How does an antibody grip a mostly helical surface where small nonpolar side chains and exposed backbone lie among charged groups? That is the problem posed by this site on a DUF2277 domain-containing protein from Mycobacterium. All structures and outcomes here are computer predictions, and none is measured.

Target: MCRNITELRGLEPPATAGEIEAAARQYVHKVSGVTRPSAANAEAFEAAVVQVTEATTQLLAALPARRQPPKTMPPLRRLATT

Starting antibody Fv: VH: QVQLQQSGAELVKPGASVKLSCKASGYTFTNYFIYWVKQRPGQGLEWIGEIYPYNGKANFNEKFKSKATLTVDKSSSTAYMQLSSLTSEDSAVYYCTRGLRFKYWGQGTLVTVSA VL: DIQMTQSPASLSVSVGETVTITCRASENIYDSLAWYQQKQGKSPQLLVYAASKLADGVPSRFSGSGSGTQYSLKINSLQSEDFGSYYCQHHSIKSVTFGGGTKLEIK

The predicted pose of the binder on its target:
């Protein structure tokens, strides 16, 4: 469903700031209904993306060690297959 | 307008401790991580650690775990870094910066460790 | 931990030239790479994030590219205000890692 919203806990190498932001951005797009923010809305939109990213980063840092790797990889990690 | 205002230069003796401050303004202090970065004269940038002001939890570069302590004061929107057991290797400019993209930086604090 | 190897360590160039600075990661970093400019005696300033996205207010003569383990910052038609030091940076939930830096000097 959401290409950028995947399980990030247990990735090796560890989840990147970019992967967390991509998931956050897709969430904010979806719940706001904003596909391309106007100049007037861009600041509010980007602030929401940053805040969701920071909260998600803190959650992932606080969770205990991973038992198994994710079944579904973030988009750029799926492109690593040849 | 987002600003990070750092405390003034420090001249300290070996073995002492110093506490550096980073006062934030122009945004909601508790919503963004504060990162600390070291730069020795004529050298590159080195990450020390980060703190989330919402809950005061810090993470460190392993190299600095025993050297640095990070705290925040939510009421004054100020982050602090204490450096302990100072040596000449700790002589550097120290920066604070906000958020994952490091868009906003303090002006830096020069620490000079001299006998 | 992921290591960032930046090259060259220094360059001596003239205004109007085109410069390319490179950064190699020890592992795939999935475009999670930023570039910073630092002028003498000043704080670093963000130029590029997510490998290729220009930060607000950065002139279009700057561009980032690359993927996987190899990334580049290109400066077209160098201006006098572009001299200084440049750093790449990777950020994960575990760590922040800077490249060793590139000092860009006037020939």

Binder residues are marked VH or VL and numbered sequentially along each chain; unmarked residues are the target's. Each variant is compared with its parent, the best design so far.

What happens when VL serine 32 goes to histidine and VL serine 92 to aspartate?

Result: Computed binding goes down sharply, and no reliable pose emerges. In the parent, VL Ser32 rests against Thr16 and VL Ser92 grazes the stretch from Pro14 to Ala17. Added bulk or charge may fit poorly here, but the mutations cannot be separated.

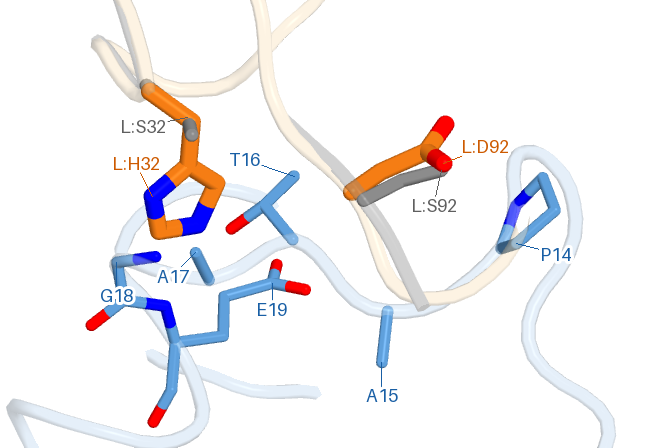
VL serine 32 to histidine and serine 92 to aspartate, overlaid on the parent's pose near Pro14 to Glu19, with old side chains gray, new ones orange and target residues blue. The close-ups each come from a single predicted structure, whose polar contacts are dashed; the text goes by what most predictions agree on, which may be fewer bonds.

What about VH leucine 100 to valine with VL serine 92 to proline?

Result: Computed binding goes down, leaving the pose uncertain. VH Leu100 in CDR-H3 lies against Thr53 and Glu54, which the shorter valine may not reach. Proline could also distort CDR-L3.

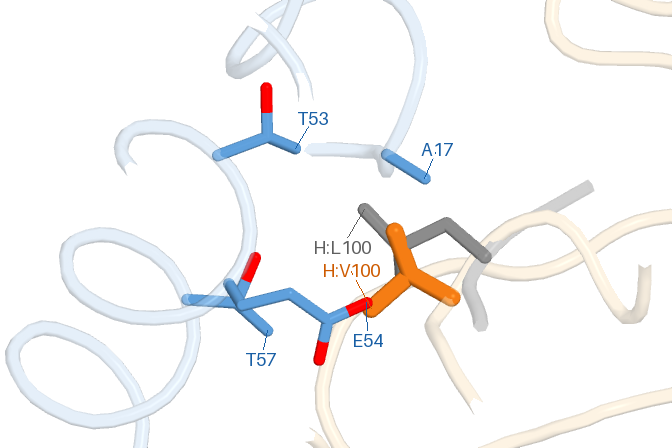
VH leucine 100 to valine, with Ala17, Thr53, Glu54 and Thr57.

How does VH phenylalanine 33 to methionine fare with VL serine 32 to glycine?

Result: Computed binding goes up, and this variant becomes the parent. VH Met33 keeps the ring's contact with Gln58 but not Glu54, while VL Gly32 only brushes Thr16. VH Leu100 loses packing on Thr53 and Glu54, but CDR-H2 gains: VH Tyr52 hydrogen-bonds to Gln58, VH Asn59 to the Ala61 backbone, and VH Lys57 meets Ala62. Together, the less bulky residues may let the antibody reseat.

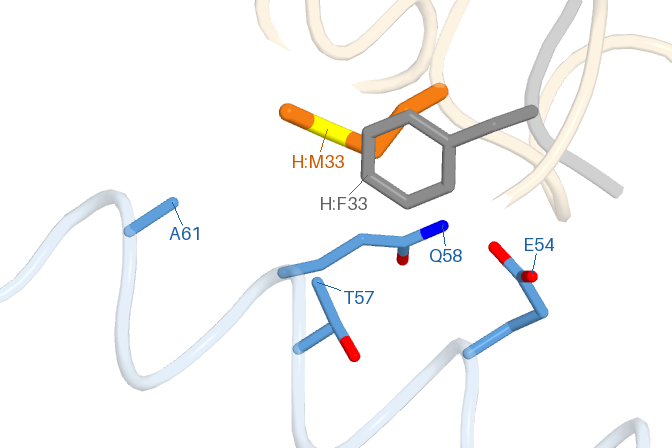
VH phenylalanine 33 to methionine, with Glu54, Thr57, Gln58 and Ala61.

What follows from VL tyrosine 30 to glutamate and VL tyrosine 49 to threonine?

Result: There is a large drop in computed binding, with no dependable pose. VL Tyr30 in CDR-L1 spans Pro13, Leu76 and Arg77, whereas framework VL Tyr49 hardly reaches Glu21. Losing the first ring is the likelier cause, since glutamate offers little nonpolar surface.

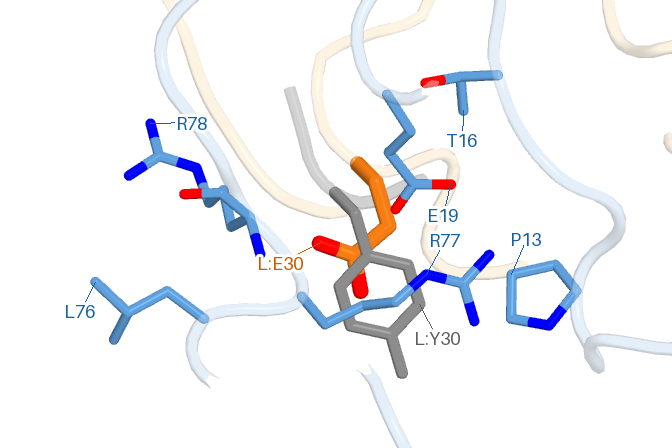
VL tyrosine 30 to glutamate, with Pro13, Leu76 and Arg77.

What does VL lysine 94 to methionine do alone?

Result: Computed binding holds steady, and the parent stays. The lysine lies against Ala61 and hydrogen-bonds to the Leu63 backbone; methionine only skims Ala61. New contacts, including VL Ile93 against Thr57, may compensate.

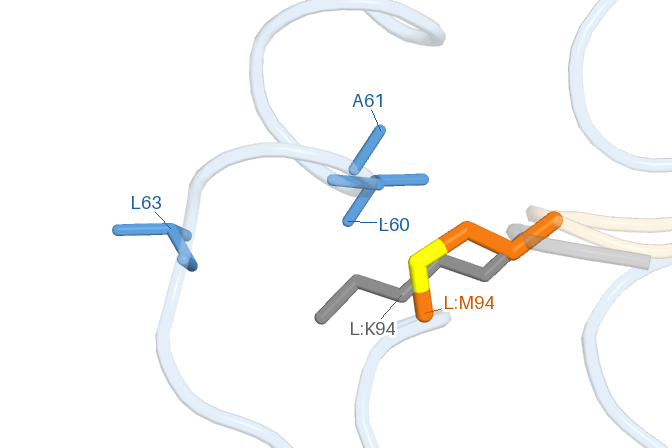
VL lysine 94 to methionine, with Leu60, Ala61 and Leu63.

And VL glycine 32 to asparagine with VL isoleucine 93 to phenylalanine?

Result: Down goes computed binding, by a wide margin, and the model cannot settle on a pose. The parent's VL Ile93 nestles against Ile20 and Leu60 while its backbone hydrogen-bonds to that of Ala15. A ring may crowd this patch, or asparagine may crowd Thr16.

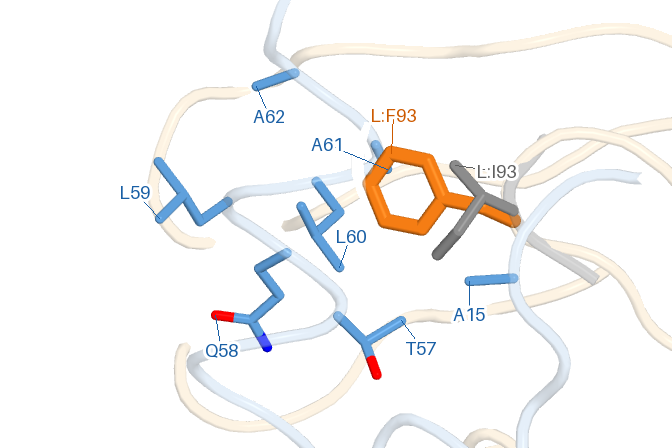
VL isoleucine 93 to phenylalanine, overlaid on the parent's pose near Ala15, Thr57, Leu60 and Ala61.

What comes of VH threonine 30 to isoleucine and VH arginine 101 to threonine?

Result: Computed binding goes down. Either residue at VH 30 merely grazes Gln58, but VH Thr101 gives up the arginine's salt bridge with Glu21, the probable cost. Hydrogen bonds to the Ala61 and Leu63 backbones also disappear.

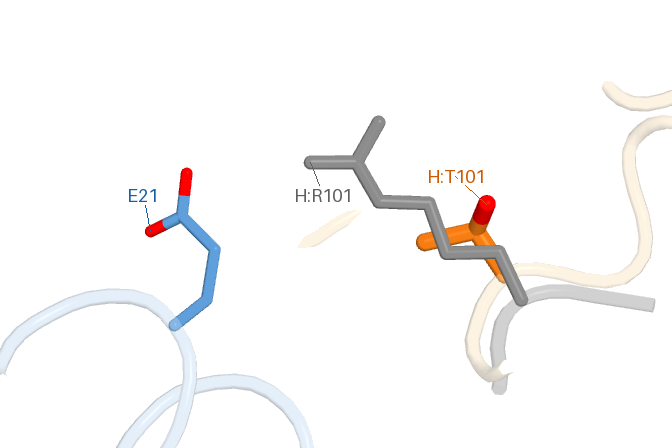
VH arginine 101 to threonine, with Glu21.

How about VL tyrosine 30 to methionine plus VL serine 92 to leucine?

Result: Computed binding falls steeply, and the pose is unresolved. A flexible methionine may be unable to cover Pro13, Leu76 and Arg77 as the flat ring does. Leucine, replacing a serine that sits against Pro14, could share the blame.

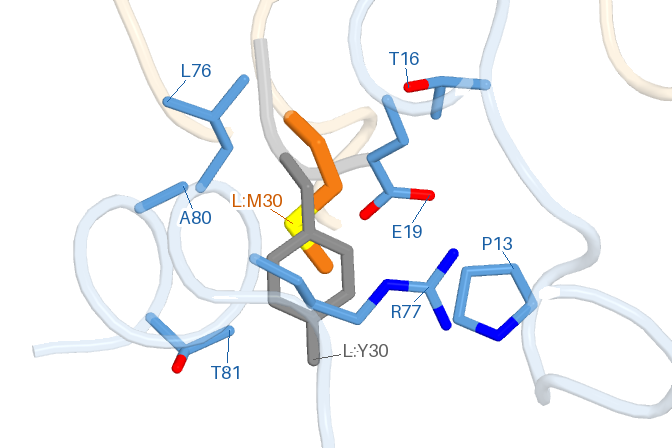
VL tyrosine 30 to methionine, with Pro13, Leu76 and Arg77.

What if VH asparagine 31 goes to threonine and VL serine 92 to glutamate?

Result: Computed binding barely moves, so neither mutation is kept. VH 31 still hydrogen-bonds to Gln58 through its backbone, which needs no particular side chain. VL Glu92 meets Pro14 as serine does, so size or charge alone seems not to explain the earlier losses involving this position.

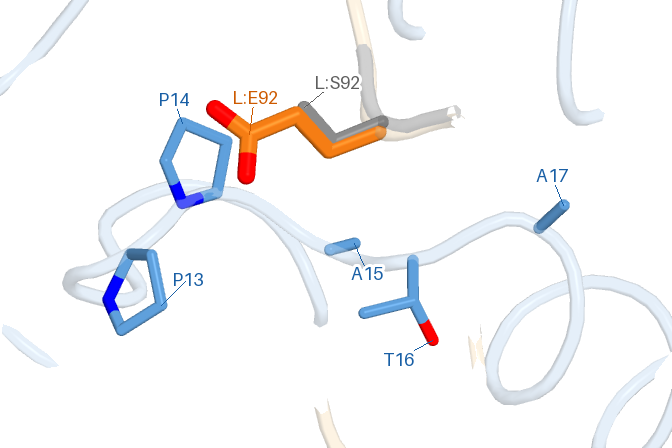
VL serine 92 to glutamate, with Pro13 to Ala17.

What is the effect of VL lysine 53 to arginine?

Result: Up goes computed binding, giving a new parent. This CDR-L2 lysine has no lasting target contact, whereas arginine lies against Arg25. Both are positive, but flat guanidinium groups can stack, which may offset the repulsion. VL Tyr49 also settles on Glu21, VL His90 on Thr16 and VL His91 on Ala17.

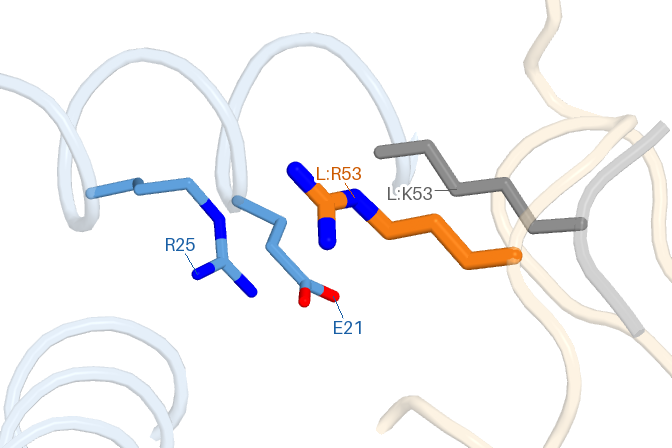
VL lysine 53 to arginine, with Glu21 and Arg25.

What about VH arginine 101 to lysine?

Result: This sends computed binding down. Lysine keeps the Glu21 salt bridge and avoids the like charge of Arg25, yet VL Tyr49, VL Arg53 and VL His91 lose packing contacts. Arginine's shape apparently supports the surrounding interface in a way that charge alone does not.

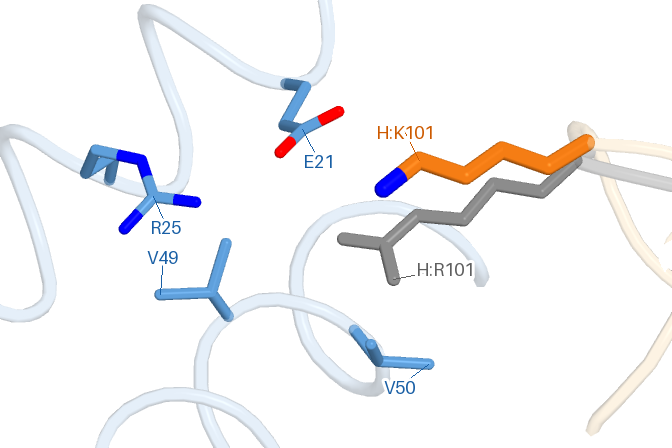
VH arginine 101 to lysine, with Glu21 and Arg25.

What happens with VH tyrosine 52 to leucine and VH tyrosine 54 to leucine?

Result: Computed binding goes up, and both mutations carry forward. VH Leu52 surrenders a hydrogen bond to Gln58 but lies against both Gln58 and Ala62, and VH Met33 gains Thr57 and Ala61. Closer nonpolar packing may outweigh the lost bond. VH 54 makes no lasting contact before or after, so its share is unknown.

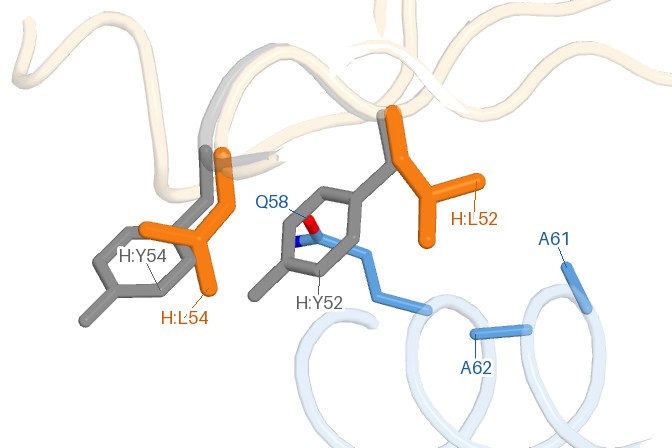
VH tyrosines 52 and 54 to leucine, with Gln58, Ala61 and Ala62.

How does VH threonine 30 to valine fare with VL isoleucine 93 to arginine?

Result: Computed binding goes far down, with no trustworthy pose. VH Thr30 is peripheral, so suspicion falls on arginine, which would push a charge among Ala15, Ile20 and Leu60.

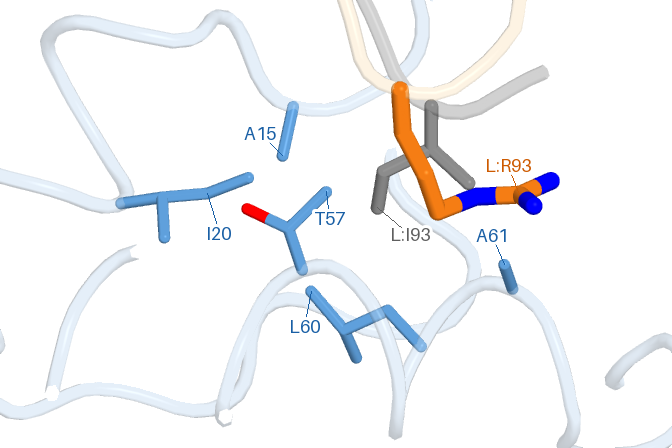
VL isoleucine 93 to arginine, with Ala15, Ile20 and Leu60.

And VH asparagine 59 to serine with VH leucine 100 to glutamine?

Result: Computed binding is essentially unchanged, and the parent remains. VH Ser59 loses the hydrogen bond to the Ala61 backbone. VH Gln100 hydrogen-bonds to Thr57 and the Ala17 backbone, residues that leucine simply leans on, and keeps its own backbone bond to Glu54. Gains and losses may cancel.

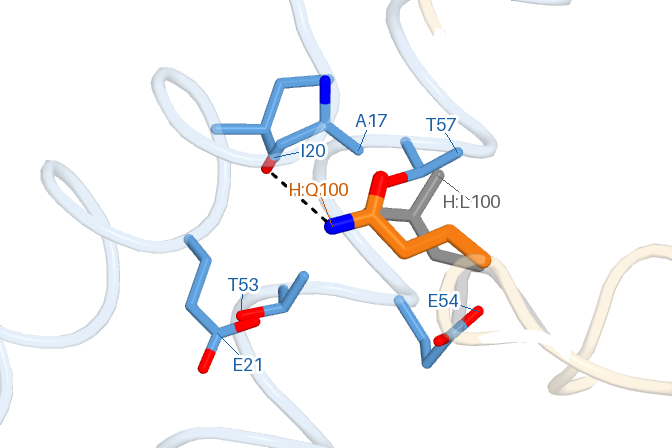
VH leucine 100 to glutamine, with Ala17, Thr53, Glu54 and Thr57.

What follows from VH leucine 52 to phenylalanine and VL aspartate 31 to serine?

Result: A steep fall in computed binding follows. VH Phe52 keeps Gln58 but loses Ala62, and VH Met33 leaves Thr57 and Ala61, suggesting that a ring loosens this patch. VL Ser31 also drops the aspartate's contact with Leu76, so both mutations may contribute.

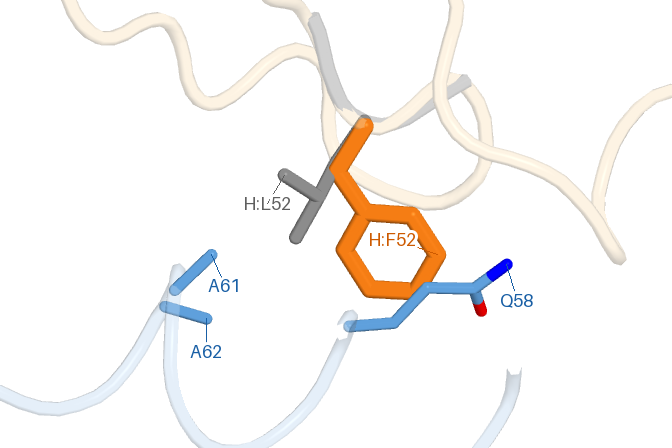
VH leucine 52 to phenylalanine, with Gln58, Ala61 and Ala62.

What comes of VL arginine 53 to aspartate with VL isoleucine 93 to methionine?

Result: Computed binding goes down. Despite its complementary charge, VL Asp53 makes no lasting contact with Arg25, perhaps being too short. VL Met93 keeps the Ala15 backbone bond and reaches Thr57 and Ala61, but VH Met33 loses Thr57 and VH Asn59 its hydrogen bond.

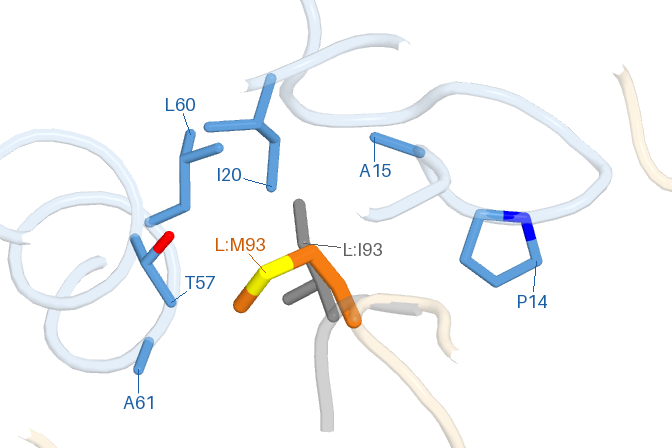
VL isoleucine 93 to methionine, with Ala15, Ile20, Thr57, Leu60 and Ala61.

The best design carries VH Met33, Leu52 and Leu54 with VL Gly32 and Arg53. Its computed binding is far above the starting design's, though the modelled interface is only moderately certain.

Final design: VH: QVQLQQSGAELVKPGASVKLSCKASGYTFTNYMIYWVKQRPGQGLEWIGEILPLNGKANFNEKFKSKATLTVDKSSSTAYMQLSSLTSEDSAVYYCTRGLRFKYWGQGTLVTVSA VL: DIQMTQSPASLSVSVGETVTITCRASENIYDGLAWYQQKQGKSPQLLVYAASRLADGVPSRFSGSGSGTQYSLKINSLQSEDFGSYYCQHHSIKSVTFGGGTKLEIK

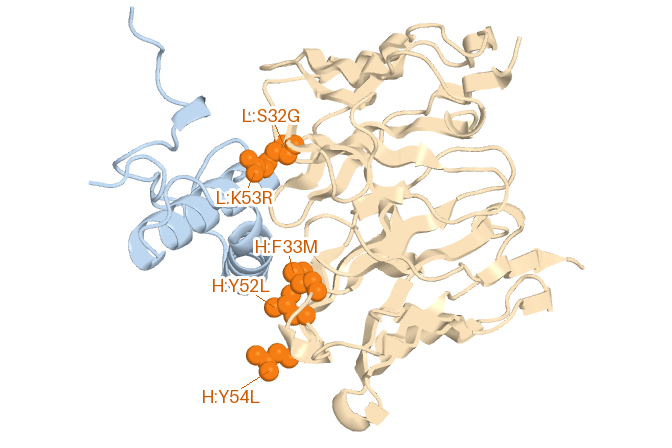
The final complex, with the target pale blue, the binder pale orange and side chains that differ from the start as orange spheres.

So what does this target want? The predictions favor nonpolar, nonaromatic side chains at VH 33 and VH 52 against Thr57, Gln58, Ala61 and Ala62. They favor arginine at VH 101 for Glu21 and at VL 53 beside Arg25, with lysine doing less well at each. Evidence from paired mutations also points to tyrosine at VL 30 across Pro13, Leu76 and Arg77, a very small residue at VL 32, and isoleucine at VL 93 against Ile20 and Leu60, where CDR-L3 also pairs with the target's backbone.

VH 31, VL 94 and VH 100 tolerate some substitutions. The predictions discourage removing the VL 30 ring, adding bulk at VL 32, placing a ring or charge at VL 93, and choosing residues by charge without regard to reach and shape.